# A minibinder against Helicobacter pylori acetate kinase

The binder covers an exposed β-strand edge and the largely hydrophobic face of a neighboring helix on a fragment of Helicobacter pylori acetate kinase. All structures and binding effects described here are computed, and none has been checked by experiment.

Target sequence: MEILVLNLGSSSIKFKLFDMKENKPLASGLAEKIGEEIGQLKIKSHLHHNDQELKEKLVIKDHASGLLMIRENLTKMGIIKDFNQIDAIGHRVVQGGINSMPQS

Starting binder, 86 residues: DFLSEEDKEFAKYLKDSGLSNEDIVKALAKYFNVSVNEKGVLILSKGVSFKLILRLIEVISKVPSDDMSFTIAIPSDEKGKEIFSN

This is the structural model for those sequences.
Amino acid sequence: MEILVLNLGSSSIKFKLFDMKENKPLASGLAEKIGEEIGQLKIKSHLHHNDQELKEKLVIKDHASGLLMIRENLTKMGIIKDFNQIDAIGHRVVQGGINSMPQS
Amino acid sequence: DFLSEEDKEFAKYLKDSGLSNEDIVKALAKYFNVSVNEKGVLILSKGVSFKLILRLIEVISKVPSDDMSFTIAIPSDEKGKEIFSN
């Protein structure tokens, strides 16, 4: 049984993923500078005694996009298998170039 | 993006309300029909769609508070919900 805990700030999402059966952390991370030209996603895996880390600079349009990115990367990193079994269908990540947003 | 006009009106209501953090959390829980514990943690059931989670965090993001953070617990199964419901 896993529990995802989200802490939301005005331009950030901090998360922690726990295995409650084993009483241990699985992952933690931060999506920051949400809504800015360039944001950042950091994810740390705790699955092994030598932690792995993902750091990526990308456009994070909004908090929803940030959460979708977190779920997708936790899945790609093999950290979660059944994040509520919500399929990848609704989490197409917005990766448009900053220069392709003339309306702002 | 994921918000209906009703969701946007609710977010504006919260923004303009002057409610305490505790009352904002209670209003969110009532509007989205999700649980909240005594520590103000929003607890989502297994039946909550991911789209509702996205709506919830987008509404929260529109509440103007620099010193407010919101905690949301999303258990992967029903036993996790019991842990946060006490």

Binder residues Phe70, Ile72, Ile74 and Ser76 pair through backbone hydrogen bonds with target Leu8, Leu6, Leu4 and Glu2, respectively. Alongside, the binder's third helix lays Phe50, Leu54 and Ile57 against the target helix running through His63 to Arg71. Each candidate makes substitutions in the template, meaning the best binder so far, and is compared with it.

## Candidate 1: Phe50→Met + Pro64→Arg

Phe50→Met + Pro64→Arg is predicted to stabilize the complex and becomes the template. Phe50 touches target Leu67, Leu68, Arg71 and Phe83, whereas methionine keeps only Leu67. In a binder loop, Arg64 reaches target Gly9 and Ser10, where proline has no lasting contact. That added reach may explain the gain, but the pose shifts and neither substitution is isolated.

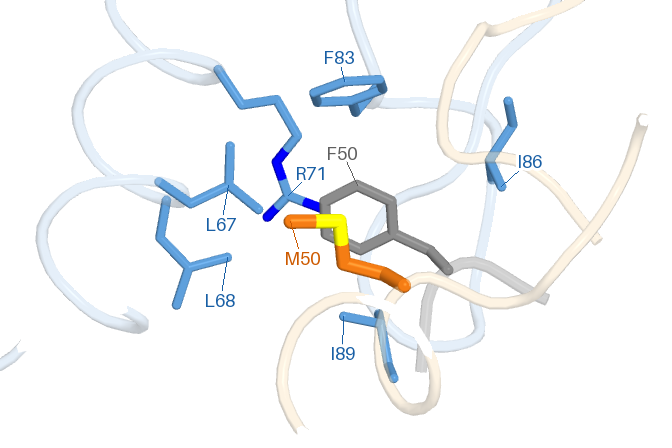
Phe50→Met, with the old side chain gray, the new one orange, and target residues including Leu67, Leu68 and Arg71 blue. Throughout, dashed lines are the polar contacts of just the one model drawn; the text counts only contacts that most of the models share.

## Candidate 2: Phe70→Ile + Ile74→Asn

Phe70→Ile + Ile74→Asn scores below the template. Ile70 preserves the backbone bond to target Leu8, but Asn74 loses the bond to target Leu4 and the packing against Leu4 and Leu6. Binder Ser76 also unpairs, suggesting that a polar side chain in this greasy site loosens the strand.

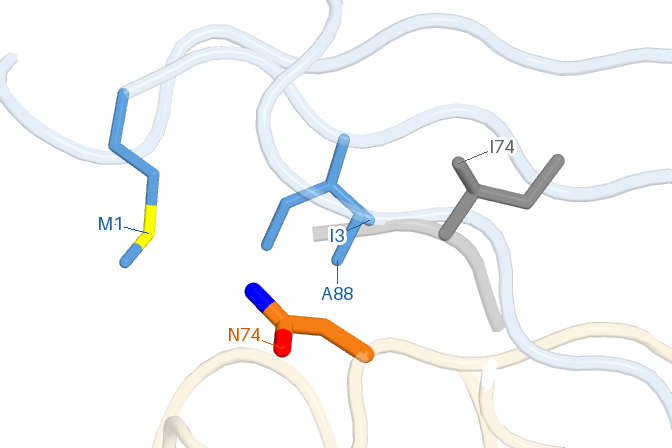
Ile74→Asn near target Met1 and Ile3, with the old binder laid onto the new pose.

## Candidate 3: Ile57→Ala + Ser76→Leu

Ile57→Ala + Ser76→Leu is predicted to diminish binding. Alanine only grazes target Leu8, His63 and Leu67, against which isoleucine fits snugly. Leu76 stays paired with target Glu2 but lacks serine's additional hydrogen bond. Either loss could matter.

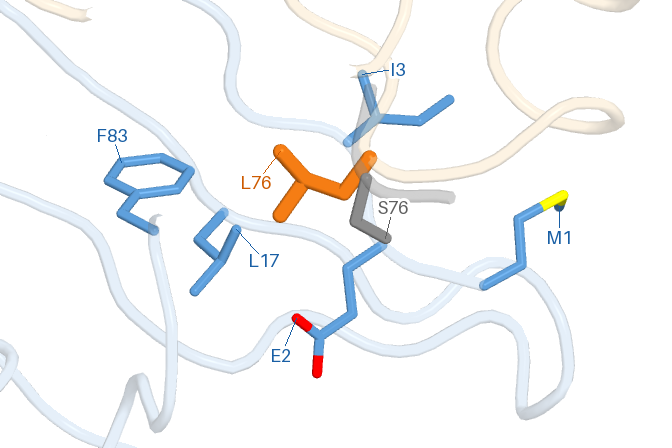
Ser76→Leu beside target Met1, Glu2 and Ile3.

## Candidate 4: Glu82→Asn + Phe84→Ile

Glu82→Asn + Phe84→Ile comes out behind in the prediction. In the template's tail, Glu82 rests on target Phe83, and Phe84 on target Leu4, Leu67 and Arg71. Neither smaller replacement holds a contact, so the tail probably loses its grip.

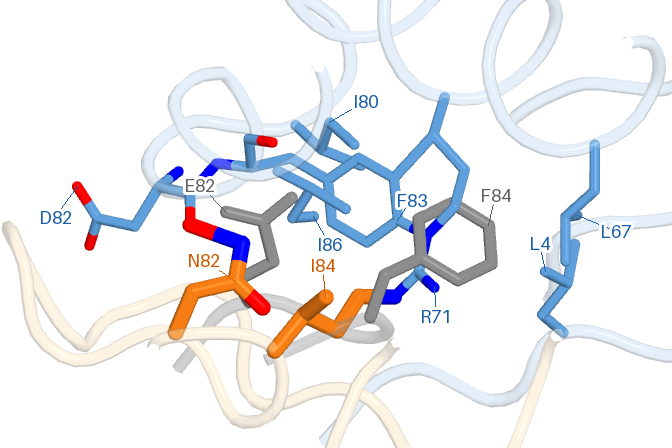
Phe84→Ile + Glu82→Asn near target Leu4, Leu67, Arg71 and Phe83.

## Candidate 5: Leu54→Trp

Leu54→Trp is predicted to destabilize the complex severely. Leucine sits between the helices, against target Ala64, Leu67 and Leu68. With tryptophan there is no reliable pose to inspect, but the indole is plausibly too large for this space.

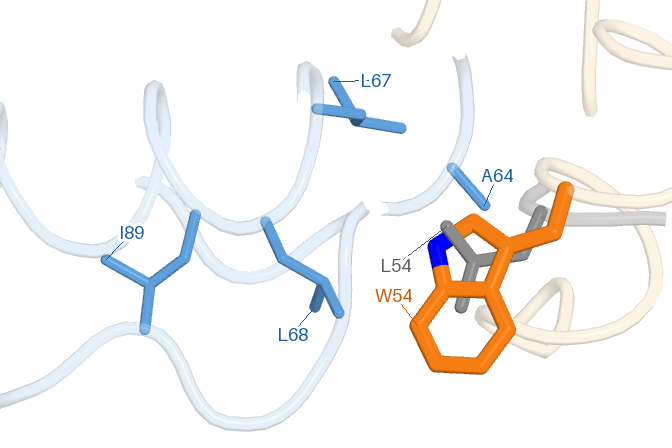
Leu54→Trp with target Ala64, Leu67 and Leu68.

## Candidate 6: Ser61→Glu

Ser61→Glu is predicted to boost binding and is carried forward. Both side chains lie against target His63, and the longer, acidic one may complement the imidazole better. The benefit could also be indirect: as the pose shifts, binder Arg64 gains a hydrogen bond to the target Leu8 backbone, although binder Glu58 loses its bonds to the backbone of target His63 and Ala64.

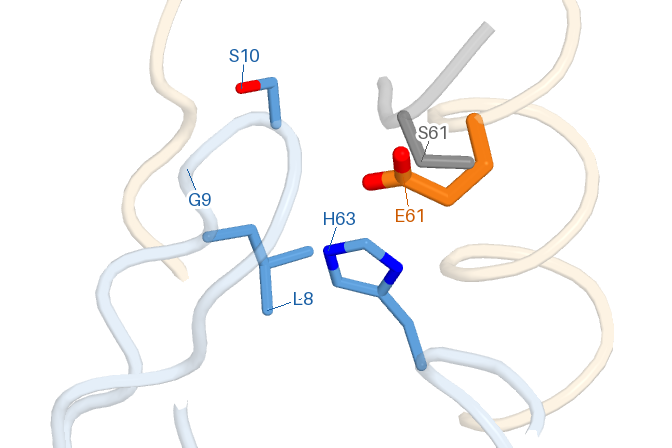
Ser61→Glu near target His63, Leu8, Gly9 and Ser10.

## Candidate 7: Met50→Phe + Arg64→Pro

Met50→Phe + Arg64→Pro scores far below the template. Restoring phenylalanine adds contact with target Arg71, but proline gives up the bond to target Leu8 and the packing on Gly9 and Ser10. This agrees with candidate 1, again without separating the two positions.

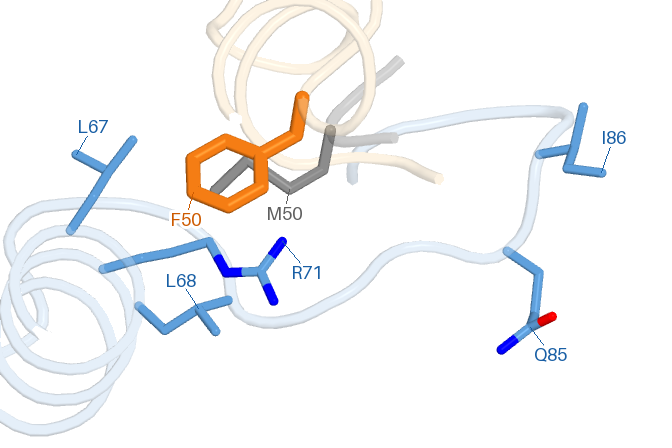
Met50→Phe beside target Leu67, Leu68 and Arg71.

## Candidate 8: Ser49→Ile + Met50→His + Lys79→Asn

Ser49→Ile + Met50→His + Lys79→Asn is predicted to be very harmful. His50 touches target Arg71 in place of methionine's partners, Leu67 and Leu68. Binder loop positions 49 and 79 make little or no contact either way, so lost hydrophobic packing is the likeliest cause.

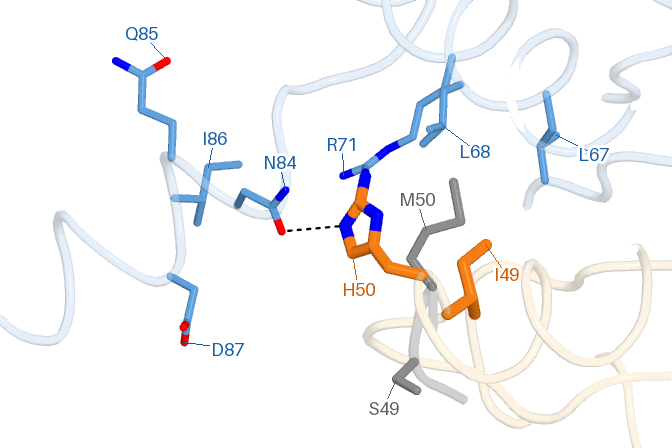
Met50→His + Ser49→Ile with target Leu67, Leu68 and Arg71.

## Candidate 9: Ser49→Asn + Arg64→Lys + Phe84→Asn

Ser49→Asn + Arg64→Lys + Phe84→Asn falls far behind in the prediction. Lys64 keeps the charge and packing but bonds to the backbone of target Gly9 and Ser10 instead of Leu8. Asn84 loses a glancing contact with target Phe83, and position 49 stays off the interface. These modest changes do not readily explain so large a drop.

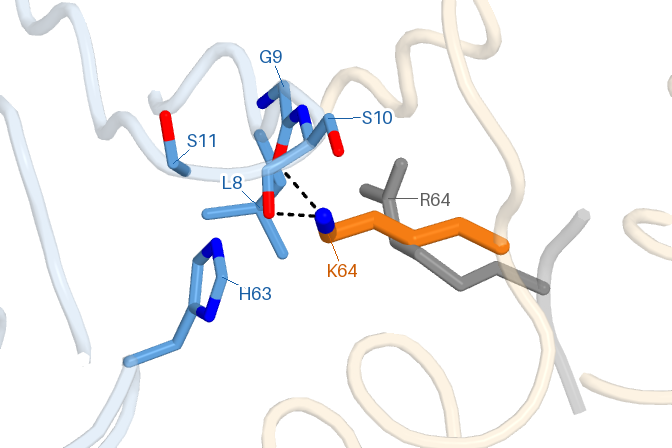
Arg64→Lys beside target Leu8, Gly9 and Ser10.

## Candidate 10: Gly47→Phe + Glu61→Tyr

Gly47→Phe + Glu61→Tyr is predicted to diminish binding sharply. Tyr61 still meets target His63, but the pose moves and binder Arg64 loses its bond to target Leu8. Phe47, like the glycine, finds no partner on the target, and it may strain its loop.

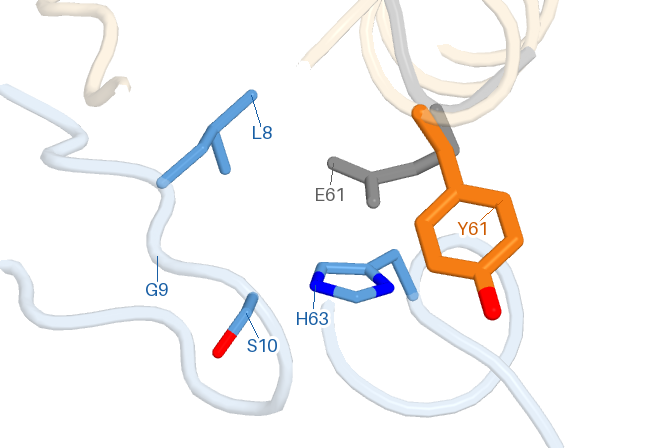
Glu61→Tyr near target His63 and Leu8.

## Candidate 11: Ile74→Pro + Pro75→Ile

Ile74→Pro + Pro75→Ile is predicted to destabilize the complex greatly, and no dependable pose emerges. Pro75 only brushes the target, whereas Ile74 pairs with target Leu4 and packs against Leu4 and Leu6. Proline has no amide hydrogen, so moving it to position 74 probably breaks the strand pairing.

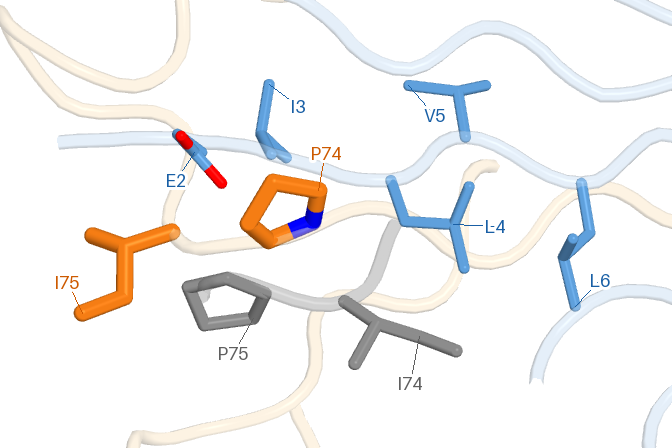
Ile74→Pro + Pro75→Ile laid onto the earlier design's pose, along target Glu2 to Leu6.

## Candidate 12: Ile57→Leu + Asp66→Thr + Ser76→Lys

Ile57→Leu + Asp66→Thr + Ser76→Lys scores far below the template. Leu57 retains target Leu8, His63 and Leu67, Thr66 still skims target Ser10, and Lys76 even adds a salt bridge to target Glu2. The pose shifts, but the contacts leave the loss unexplained.

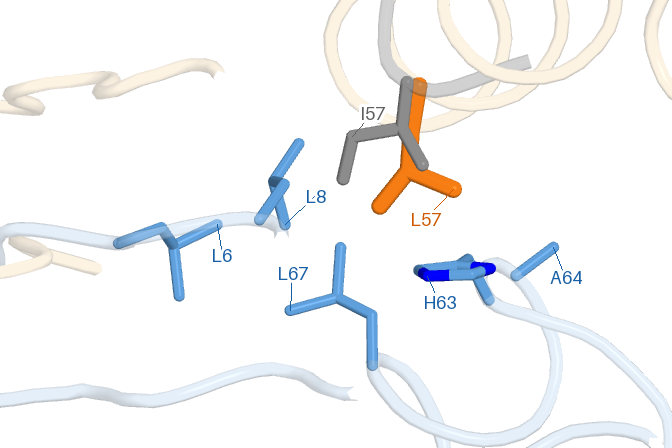
Ile57→Leu among target Leu8, His63 and Leu67.

## Candidate 13: Leu28→Ile + Met50→Phe + Pro75→Val

Leu28→Ile + Met50→Phe + Pro75→Val is predicted to be harmful. Phe50 adds target Arg71 and Phe83 to its partners, and Val75 settles against target Ile3, so more contact need not mean a better design. Position 28, in the second helix, has no steady target contact and could act through the binder's fold.

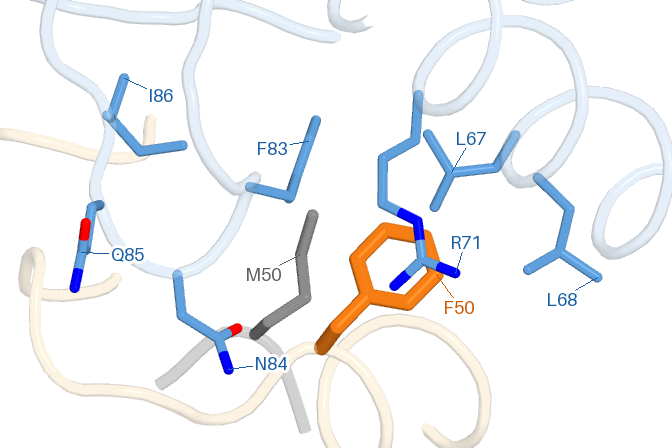
Met50→Phe with target Leu67, Leu68, Arg71 and Phe83.

## Candidate 14: Gly47→Ser + Ala73→Lys

Gly47→Ser + Ala73→Lys comes out behind in the prediction. On the pairing strand, Lys73 trades alanine's contact with target Ile3 for Val5, while position 47 remains out of contact. A charge beside these nonpolar residues may be costly, as may losing the flexible glycine.

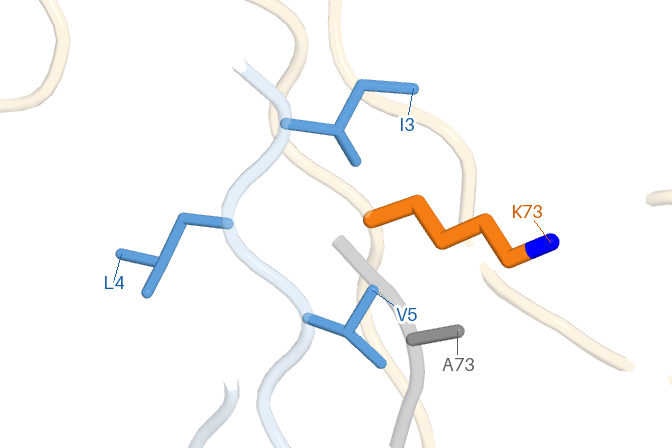
Ala73→Lys opposite target Ile3, Leu4 and Val5.

## Candidate 15: Glu58→Tyr + Pro75→His + Gly80→Asp

Glu58→Tyr + Pro75→His + Gly80→Asp is predicted to diminish binding greatly. Tyr58 replaces a like-charge approach to target Asp62 with a hydrogen bond, and His75 leans on target Ile3. However, Asp80 loses a faint touch on target Lys81, and binder Ile57 comes off target Leu8 in the shifted pose, which may outweigh those gains.

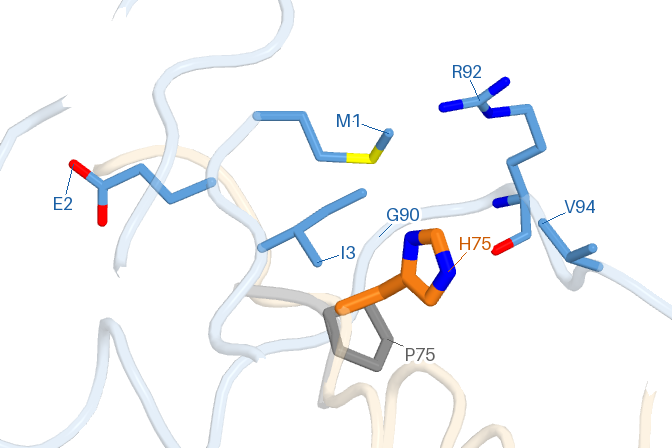
Pro75→His near target Glu2 and Ile3, with the old binder laid onto the new pose.

## Candidate 16: Asp1→Ser + Glu82→Tyr + Ser85→Asn

Asp1→Ser + Glu82→Tyr + Ser85→Asn is predicted to be helpful and is kept. None of the replaced residues holds a target contact in this template. Tyr82 now lies across target Lys81, Asp82 and Phe83, and Asn85 also meets Phe83, while Ser1 stays free. A better seated tail is the likely reason, though no single substitution can take the credit.

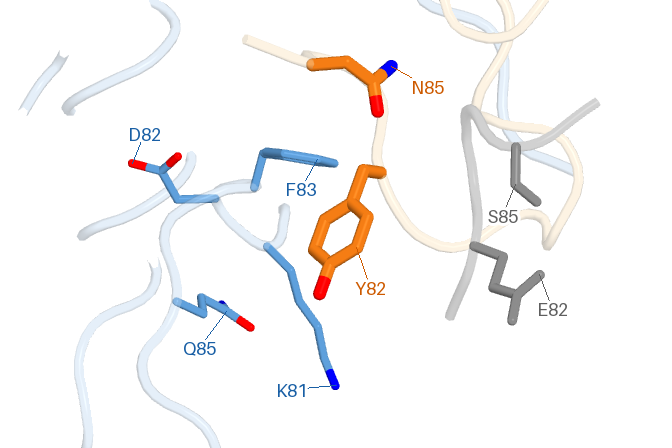
Glu82→Tyr + Ser85→Asn near target Lys81, Asp82 and Phe83, with the old binder laid onto the new pose.

## The resulting design

Candidate 16 is the best overall, scoring far above the start with a confidently predicted interface. It carries Asp1→Ser + Phe50→Met + Ser61→Glu + Pro64→Arg + Glu82→Tyr + Ser85→Asn.

Final sequence: SFLSEEDKEFAKYLKDSGLSNEDIVKALAKYFNVSVNEKGVLILSKGVSMKLILRLIEVIEKVRSDDMSFTIAIPSDEKGKYIFNN

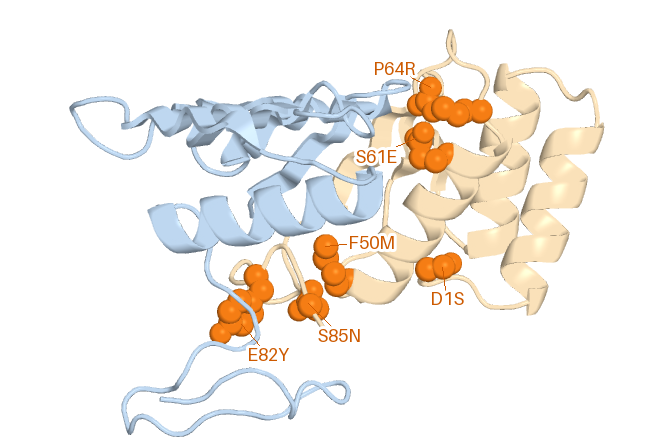
The final complex, with the target pale blue, the binder pale orange, and side chains that differ from the start as orange spheres.

## What this target wants

The predictions favor unbroken backbone pairing through binder positions 70, 72, 74 and 76, with hydrophobic isoleucine at 74. On the helix, they favor medium-sized nonpolar side chains, Met50, Leu54 and Ile57, covering target Leu8, Ala64, Leu67 and Leu68. Around this core, they favor Glu61 beside target His63, Arg64 reaching target Leu8 to Ser10, and a tail with aromatic Tyr82 and Phe84 against the target loop from Ile80 to Phe83.

They argue against tryptophan at 54 and, less directly, against proline or asparagine at 74, rings at 50, alanine at 57 and replacing Gly47. Only the substitutions Leu54→Trp and Ser61→Glu are tested alone, so the other preferences are inferred from combinations.